# Designing a nanobody against a retroviral aspartyl protease

The target is a retroviral aspartyl protease from Chamaesiphon, possibly a single domain of it.

Target sequence: MFHFKYVDLGAGLPPAPIVMLTVYPPEWERATTGELCYSCTAFLDTGSDCTLLPLEAISVLNLTTFKANAAIVGVGGGQMQGLGCYVDLGIGTRHFAAIRAYACGLENLNGHAIIGRDVLNQCLVEFDGLVGEVRL

Starting nanobody, numbered sequentially along the chain: EVQLVESGGGLVQTGGSLRLSCTASGSLSNFLVMGWYRQVPGTQYELVAGISSVGIIYYEDSVKGRFTISRDNAKNTLYLQMNSLKPEDTGMYYCAGRLRGQLELSWGQGTQVTVSS

This is the structural model for those sequences.
């Protein structure tokens, strides 16, 4: 299993399972978009039904989009406007193909992508708060 | 502006087959990718099958081995052959494609597929 240390958020907040995420165009679009990737940080969030990406990923990766209203089922329960897109994702040594994600503005993401249960349910994820690390 | 018009939907019994067609008003070569999306009642649009301009094909896991996407450039038509249909395949099926120079999909009007038990 690959591991990530929990990230200190400051301001008295508990450390969080934030990982390095690599975003790729889906396999069927790579011949038209090239071999680009987009790197960002992401929360591993079991409270989210879906995966949310920064809007910048769309333009950097030249992603195909469709209109979608994402009901963000994390903290707050609010609805976010976003563009739907399919992507491949890399986290550590793991590869997740053809993830149906939503892209939205960074103000709605607190500066990090959100990896939801659409991805987390595809592998064993160990959240180890005693040592402050996440393994997958 | 390119128009996409679907046909071939209908009512079919479990285990049956349907062939969806999507005719474009212009050349299919104008699309970088094309695909079939479905909306099952109470859910979001999901890509069922896609094909790139260079012929790379995607299928959602639930339809692999049952559905076949293809295109006929001479007829400007995209097809979805749907075999071994199940009630959970019921939904509105949309042809969609991404034109060169755009990021957002262009959509057809949809064709209803209903699979009875």
């Amino acid at each position: 299993m690959f591991h990530f240390k929990y990230v200190d958020l400051g301001a008295g907040l508990p450390p969080a399972p934030i990982v390095m995420l690599t975003v790729y165009p889906p396999e069927w679009e790579r011949a038209t978009t090239g071999e680009l990737c987009y790197s960002c940080t992401a929360f591993l969030d079991t409270g989210s039904d879906c995966t949310l990406l920064p809007l910048e990923a769309i333009s950097v990766l030249n992603l195909t989009t469709f209109k979608a209203n994402a009901a963000i089922v994390g903290v707050g329960g609010g609805q976010m406007q976003g563009l739907g897109c399919y992507v491949d994702l890399g986290i550590g040594t793991r590869h997740f193909a053809a993830i149906r994600a939503y892209a939205c503005g960074l103000e709605n993401l607190n500066g990090h992508a959100i990896i939801g249960r659409d991805v987390l349910n595809q592998c064993l994820v160990e959240f180890d708060g005693l040592v402050g690390e996440v393994r997958l | 502006e390119v128009q996409l018009v679907e046909s071939g939907g209908g009512l079919v019994q479990t285990g049956g087959s349907l062939r969806l067609s999507c005719t474009a008003s212009g050349s299919l070569s104008n699309f970088l990718v094309m695909g079939w999306y479905r909306q099952v009642p109470g859910t979001q649009y999901e890509l069922v099958a896609g094909i790139s301009s260079v012929g790379i094909i995607y299928y959602e896991d639930s339809v692999k081995g049952r559905f076949t996407i293809s295109r006929d450039n001479a007829k400007n038509t995209l097809y979805l052959q749907m075999n071994s249909l199940k009630p959970e395949d019921t939904g509105m099926y949309y042809c969609a494609g991404r034109l060169r120079g755009q990021l957002e999909l262009s959509w057809g009007q949809g064709t209803q597929v209903t699979v009875s038990s």

All structures and binding changes here are computational predictions, not measurements.

## 1. E104L

The first mutation is E104L, in the binder's CDR3, and predicted affinity improves. The glutamate rests only against target K67, whereas leucine lies along T65, F66 and K67. A nonpolar side chain probably suits the aromatic ring and the hydrocarbon part of the lysine in this stretch. E104L is carried forward.

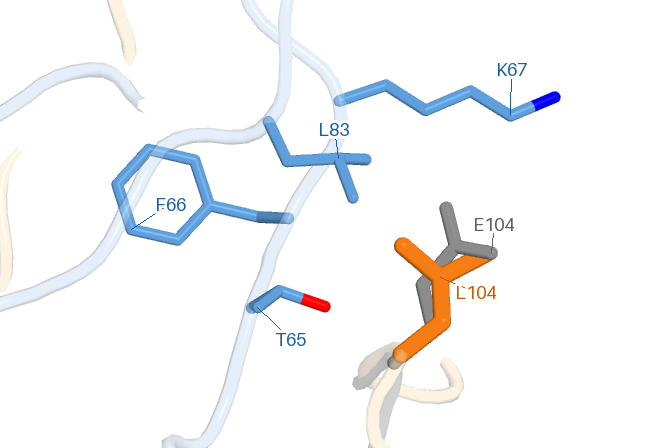
E104L beside target T65, F66, K67 and L83, with the old side chain gray, the new one orange and target residues blue. The close-ups each come from a single predicted structure, whose polar contacts are dashed; some don't hold up in repeat predictions, and the text doesn't count them.

## 2. Y58N and L103H

By the model's reckoning, the variant with Y58N and L103H binds about as well as the best design so far. In CDR2, asparagine keeps the tyrosine's contact with target W28 but no longer reaches A98. In CDR3, histidine retains the leucine's packing against target N62 and the backbone hydrogen bonds to T65, while adding contact with target I58 and a hydrogen bond to the L63 backbone.

A loss and a gain may cancel, or both mutations may be neutral. Neither is kept.

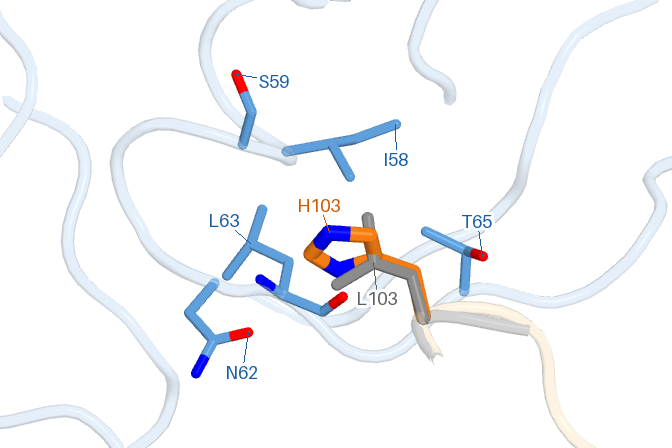
L103H near target I58, N62, L63 and T65.

## 3. L103I

Introducing L103I should leave binding about the same. Isoleucine gives up the contact with target N62, but the hydrogen bonds to T65 survive because they come from the binder's main chain. This suggests that the backbone does much of the work at position 103. Leucine stays.

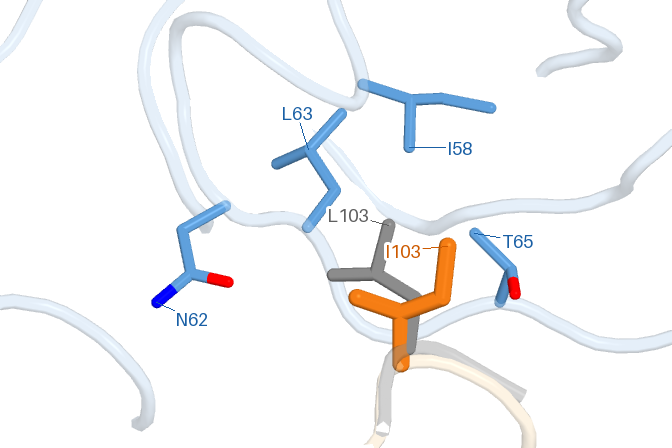
L103I alongside target I58, N62, L63 and T65.

## 4. L104F and L105T

Next come L104F and L105T together, and predicted affinity falls sharply. The model cannot place this variant on the target with confidence, so there are no new contacts to read. Beforehand, binder L104 covers target T65 through K67, while L105 lies against T64 and F66 and pairs its backbone with T65.

Phenylalanine may be too bulky, or the smaller, polar threonine may cover F66 poorly. The blame cannot be assigned to either alone, and both leucines remain.

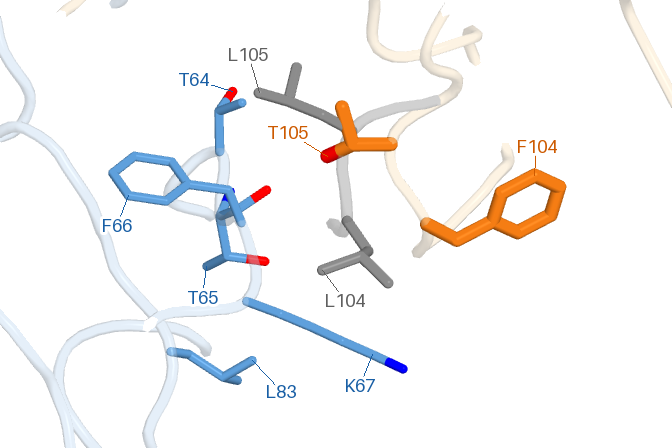
L104F and L105T, overlaid on the earlier design's pose, with target T64, T65, F66, K67 and L83.

## 5. R98S

The model rates the R98S variant a far weaker binder than the best design so far. This CDR3 arginine hydrogen-bonds to target N62, through both side chain and backbone, and to T64, and it packs against both residues. Serine is probably too short to do the same, and no reliable pose emerges. Arginine is retained.

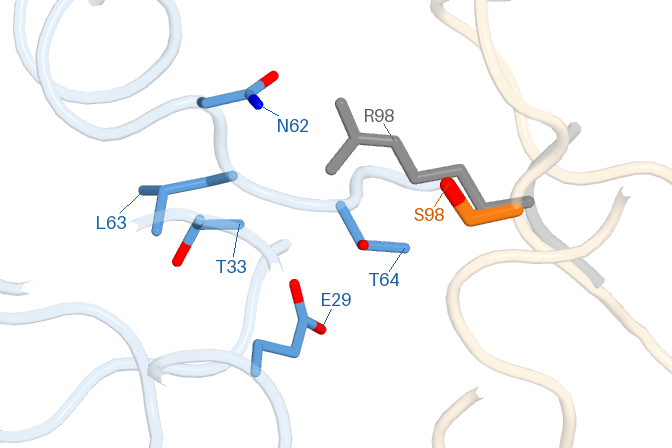
R98S, overlaid on the earlier design's pose, near target E29, N62, L63 and T64.

## 6. R98E

Putting R98E into the binder should make binding much weaker. Again the model finds no convincing complex. Glutamate is longer than serine, but its carboxylate cannot replace arginine as a hydrogen-bond donor to the backbone of target N62. It would also bring negative charge near target E29, though the uncharged serine fares badly without that problem. The mutation is dropped.

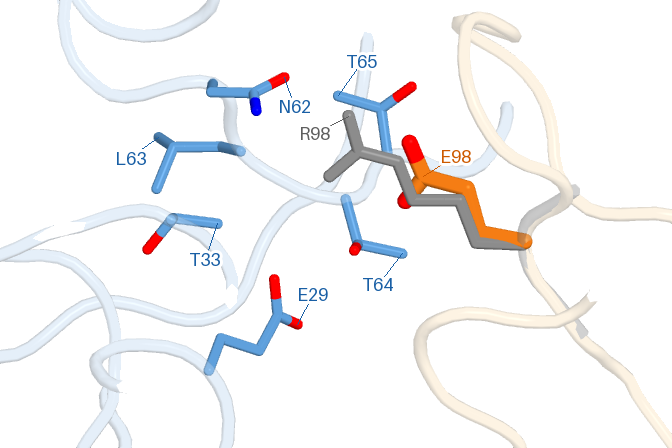
R98E, overlaid on the earlier design's pose, near target E29, N62, T64 and T65.

## 7. Y58R

With Y58R in CDR2, predicted affinity worsens greatly. The tyrosine sits against target W28 and A98, a largely nonpolar surface, and the arginine variant has no dependable pose. Losing the ring is unlikely to be the whole explanation, since asparagine is tolerated here alongside L103H. A long, positively charged side chain may simply fit this spot badly. Tyrosine stays.

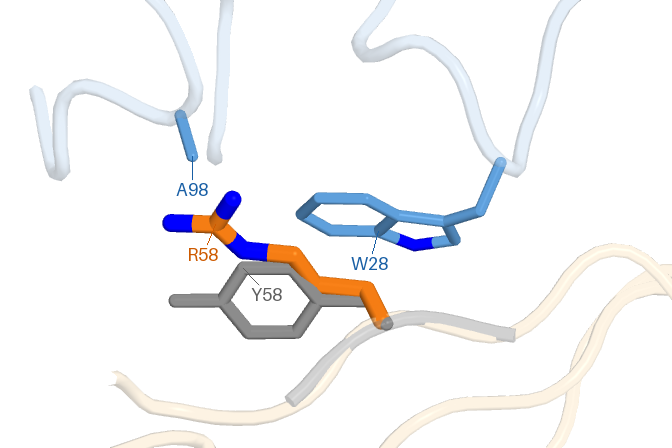
Y58R next to target W28 and A98.

## 8. L103W

In the model's estimate, the L103W variant is about as good a binder as the best design so far. Tryptophan reaches target I58 and S59 in a helix and replaces the leucine's packing against N62 with a hydrogen bond. The backbone bonds to T65 persist. There is evidently room for a large side chain, but new contacts do not necessarily improve the prediction, and the mutation is not kept.

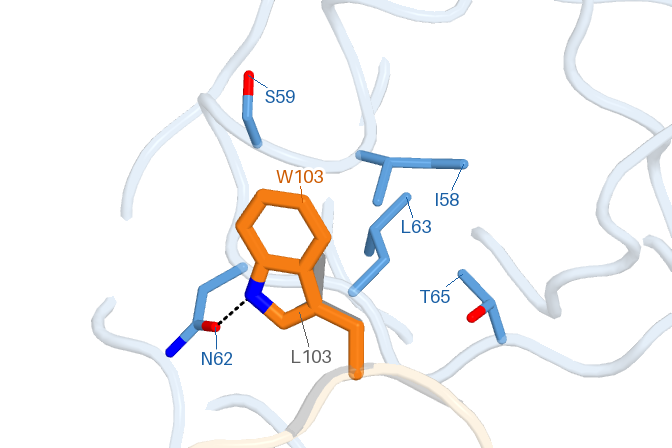
L103W beside target I58, S59, N62 and T65.

## 9. V54T and L103M

Adding V54T and L103M to the binder should tighten binding. In CDR2, V54 only grazes target A31 and T32, and threonine makes no consistent contact. In CDR3, methionine keeps the backbone bonds to T65 and extends the leucine's packing from target N62 to I58 and L63.

A flexible, nonpolar chain settling against these residues is a plausible source of the gain. However, neither mutation is tested alone, so the credit belongs to the pair. Both are carried forward.

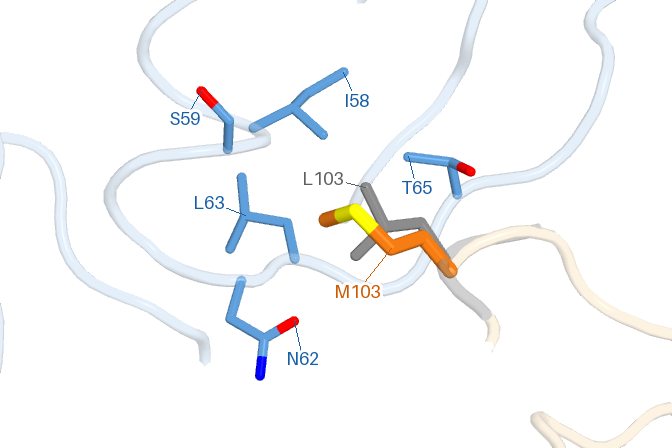
L103M among target I58, N62, L63 and T65.

## 10. V33A

The next mutation is V33A, in CDR1, and predicted affinity drops steeply. Valine only brushes target W28 and T64, and alanine has no lasting contact, while binder Q44 gains packing against target N69. These small changes do not explain so large a loss. Valine may support the shape of the neighboring binder loops, but that is conjecture. It remains in place.

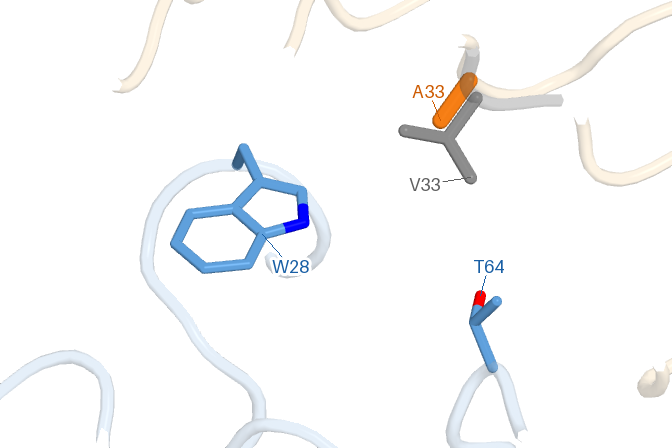
V33A near target W28 and T64.

## 11. I56V

According to the model, the I56V variant binds about as well as the best design so far. Both side chains rest against target W28 from CDR2, so the extra carbon of isoleucine appears to contribute little. Isoleucine is retained.

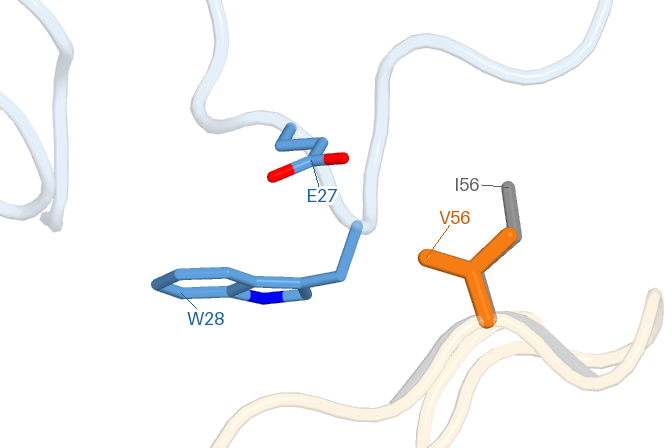
I56V beside target E27 and W28.

## 12. I56R

Introducing I56R should strengthen binding. Arginine preserves the contact with target W28 and adds a salt bridge to E27. Its chemistry seems well matched to this loop, with a hydrocarbon stem for the tryptophan and a positive tip for the glutamate.

Elsewhere, binder V33 gains packing against target E29, and R98 picks up packing against N62, a contact also seen in the starting design. Some of the benefit may therefore be indirect. I56R is carried forward.

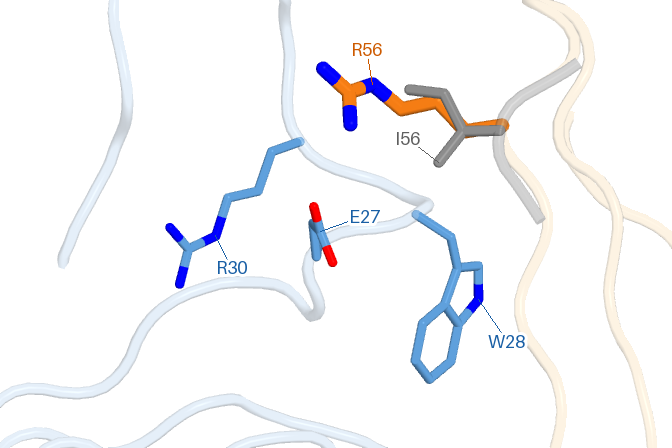
I56R with target E27, W28 and R30.

## 13. R98T

For R98T, predicted affinity is far lower, and the model settles on no trustworthy pose. Threonine offers a hydroxyl and a methyl group, but like serine it probably lacks the reach to reproduce the arginine's hydrogen bonds and packing at target N62 and T64. Arginine stays.

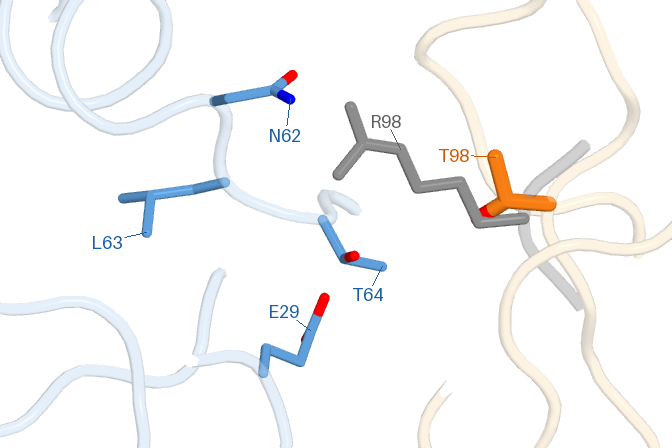
R98T, overlaid on the earlier design's pose, near target E29, N62, L63 and T64.

## 14. R56Y

The model judges the R56Y variant a weaker binder than the best design so far. Tyrosine lies against target E27 and W28, but offers E27 a neutral hydrogen bond in place of the salt bridge. Binder V33 also loses its packing against E29, as does R98 against N62. The comparison suggests that charge matters here beyond simply touching E27. The mutation is set aside.

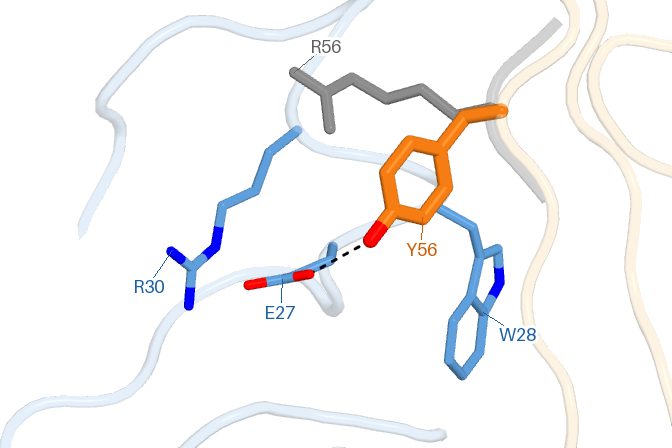
R56Y beside target E27, W28 and R30.

## 15. R56L

Adding R56L should weaken binding. Leucine still contacts target W28 but cannot pair with E27. Binder R98 gains a salt bridge to target E29 and loses packing against N62, an exchange that apparently does not make up the difference. With isoleucine, valine, tyrosine and leucine all touching W28, the salt bridge to E27 is the likeliest advantage of arginine, which is kept.

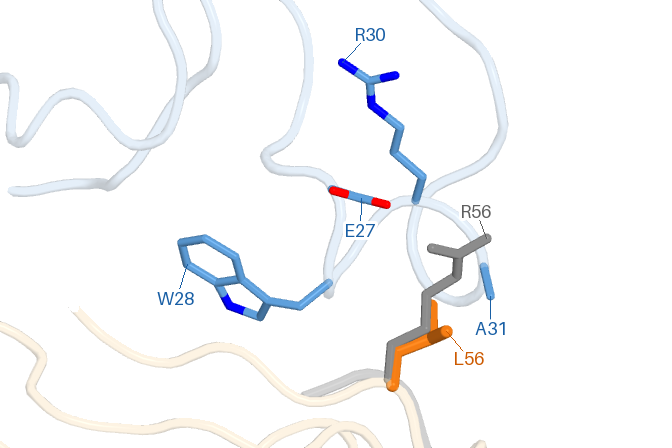
R56L near target E27, W28, R30 and A31.

## 16. R98Q

With R98Q, predicted affinity worsens sharply, and the binder cannot be placed with any certainty. Glutamine can donate hydrogen bonds, but it is shorter than arginine and uncharged. Taken with serine, glutamate and threonine, it suggests that the site at target N62 and T64 needs some combination of arginine's length, charge and hydrogen-bonding geometry. R98 remains.

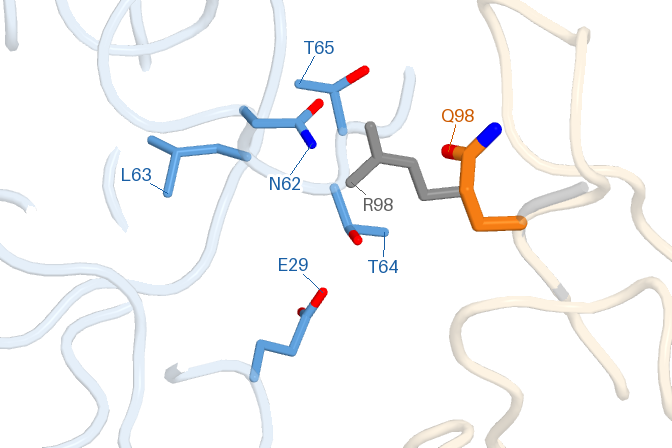
R98Q, overlaid on the earlier design's pose, near target E29, N62, T64 and T65.

## The resulting design

The best design overall comes from variant 12 and carries V54T, I56R, L103M and E104L. It is predicted to bind far better than the starting nanobody, although the modelled interface is only moderately certain.

Final sequence: EVQLVESGGGLVQTGGSLRLSCTASGSLSNFLVMGWYRQVPGTQYELVAGISSTGRIYYEDSVKGRFTISRDNAKNTLYLQMNSLKPEDTGMYYCAGRLRGQMLLSWGQGTQVTVSS

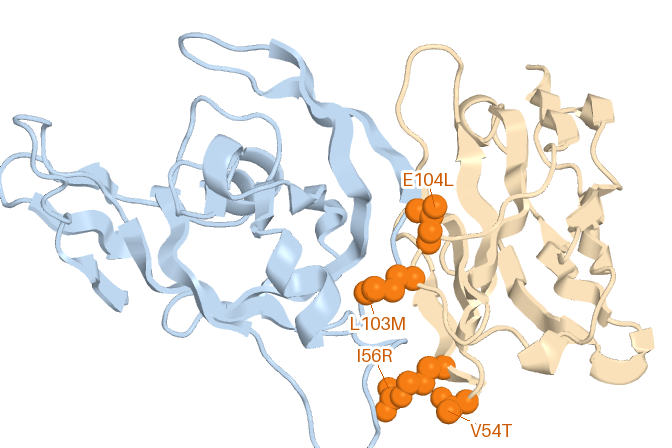
The whole final complex, with the target pale blue, the binder pale orange and the side chains that differ from the start as orange spheres.

## What this target wants from a binder

Along target N62 to K67, the predictions favor a CDR3 with arginine at 98 and backbone hydrogen bonds from positions 103 and 105 to T65. They favor leucines at 104 and 105 against F66, which framework residues Y37 and W107 also contact. Position 103 accepts varied side chains, with methionine preferred in combination with V54T.

Around target W28, the predictions favor arginine at binder position 56, where it can also pair with E27. Binder Y58 and L47 rest against the tryptophan, and S52 hydrogen-bonds to its backbone. Framework residues Q44, Y45 and L47 extend the interface to target N69, R100 and Y86, though their importance is untested.

The predictions argue against replacing binder R98, shrinking V33 to alanine, placing arginine at 58, combining L104F with L105T, or giving up the positive charge at 56.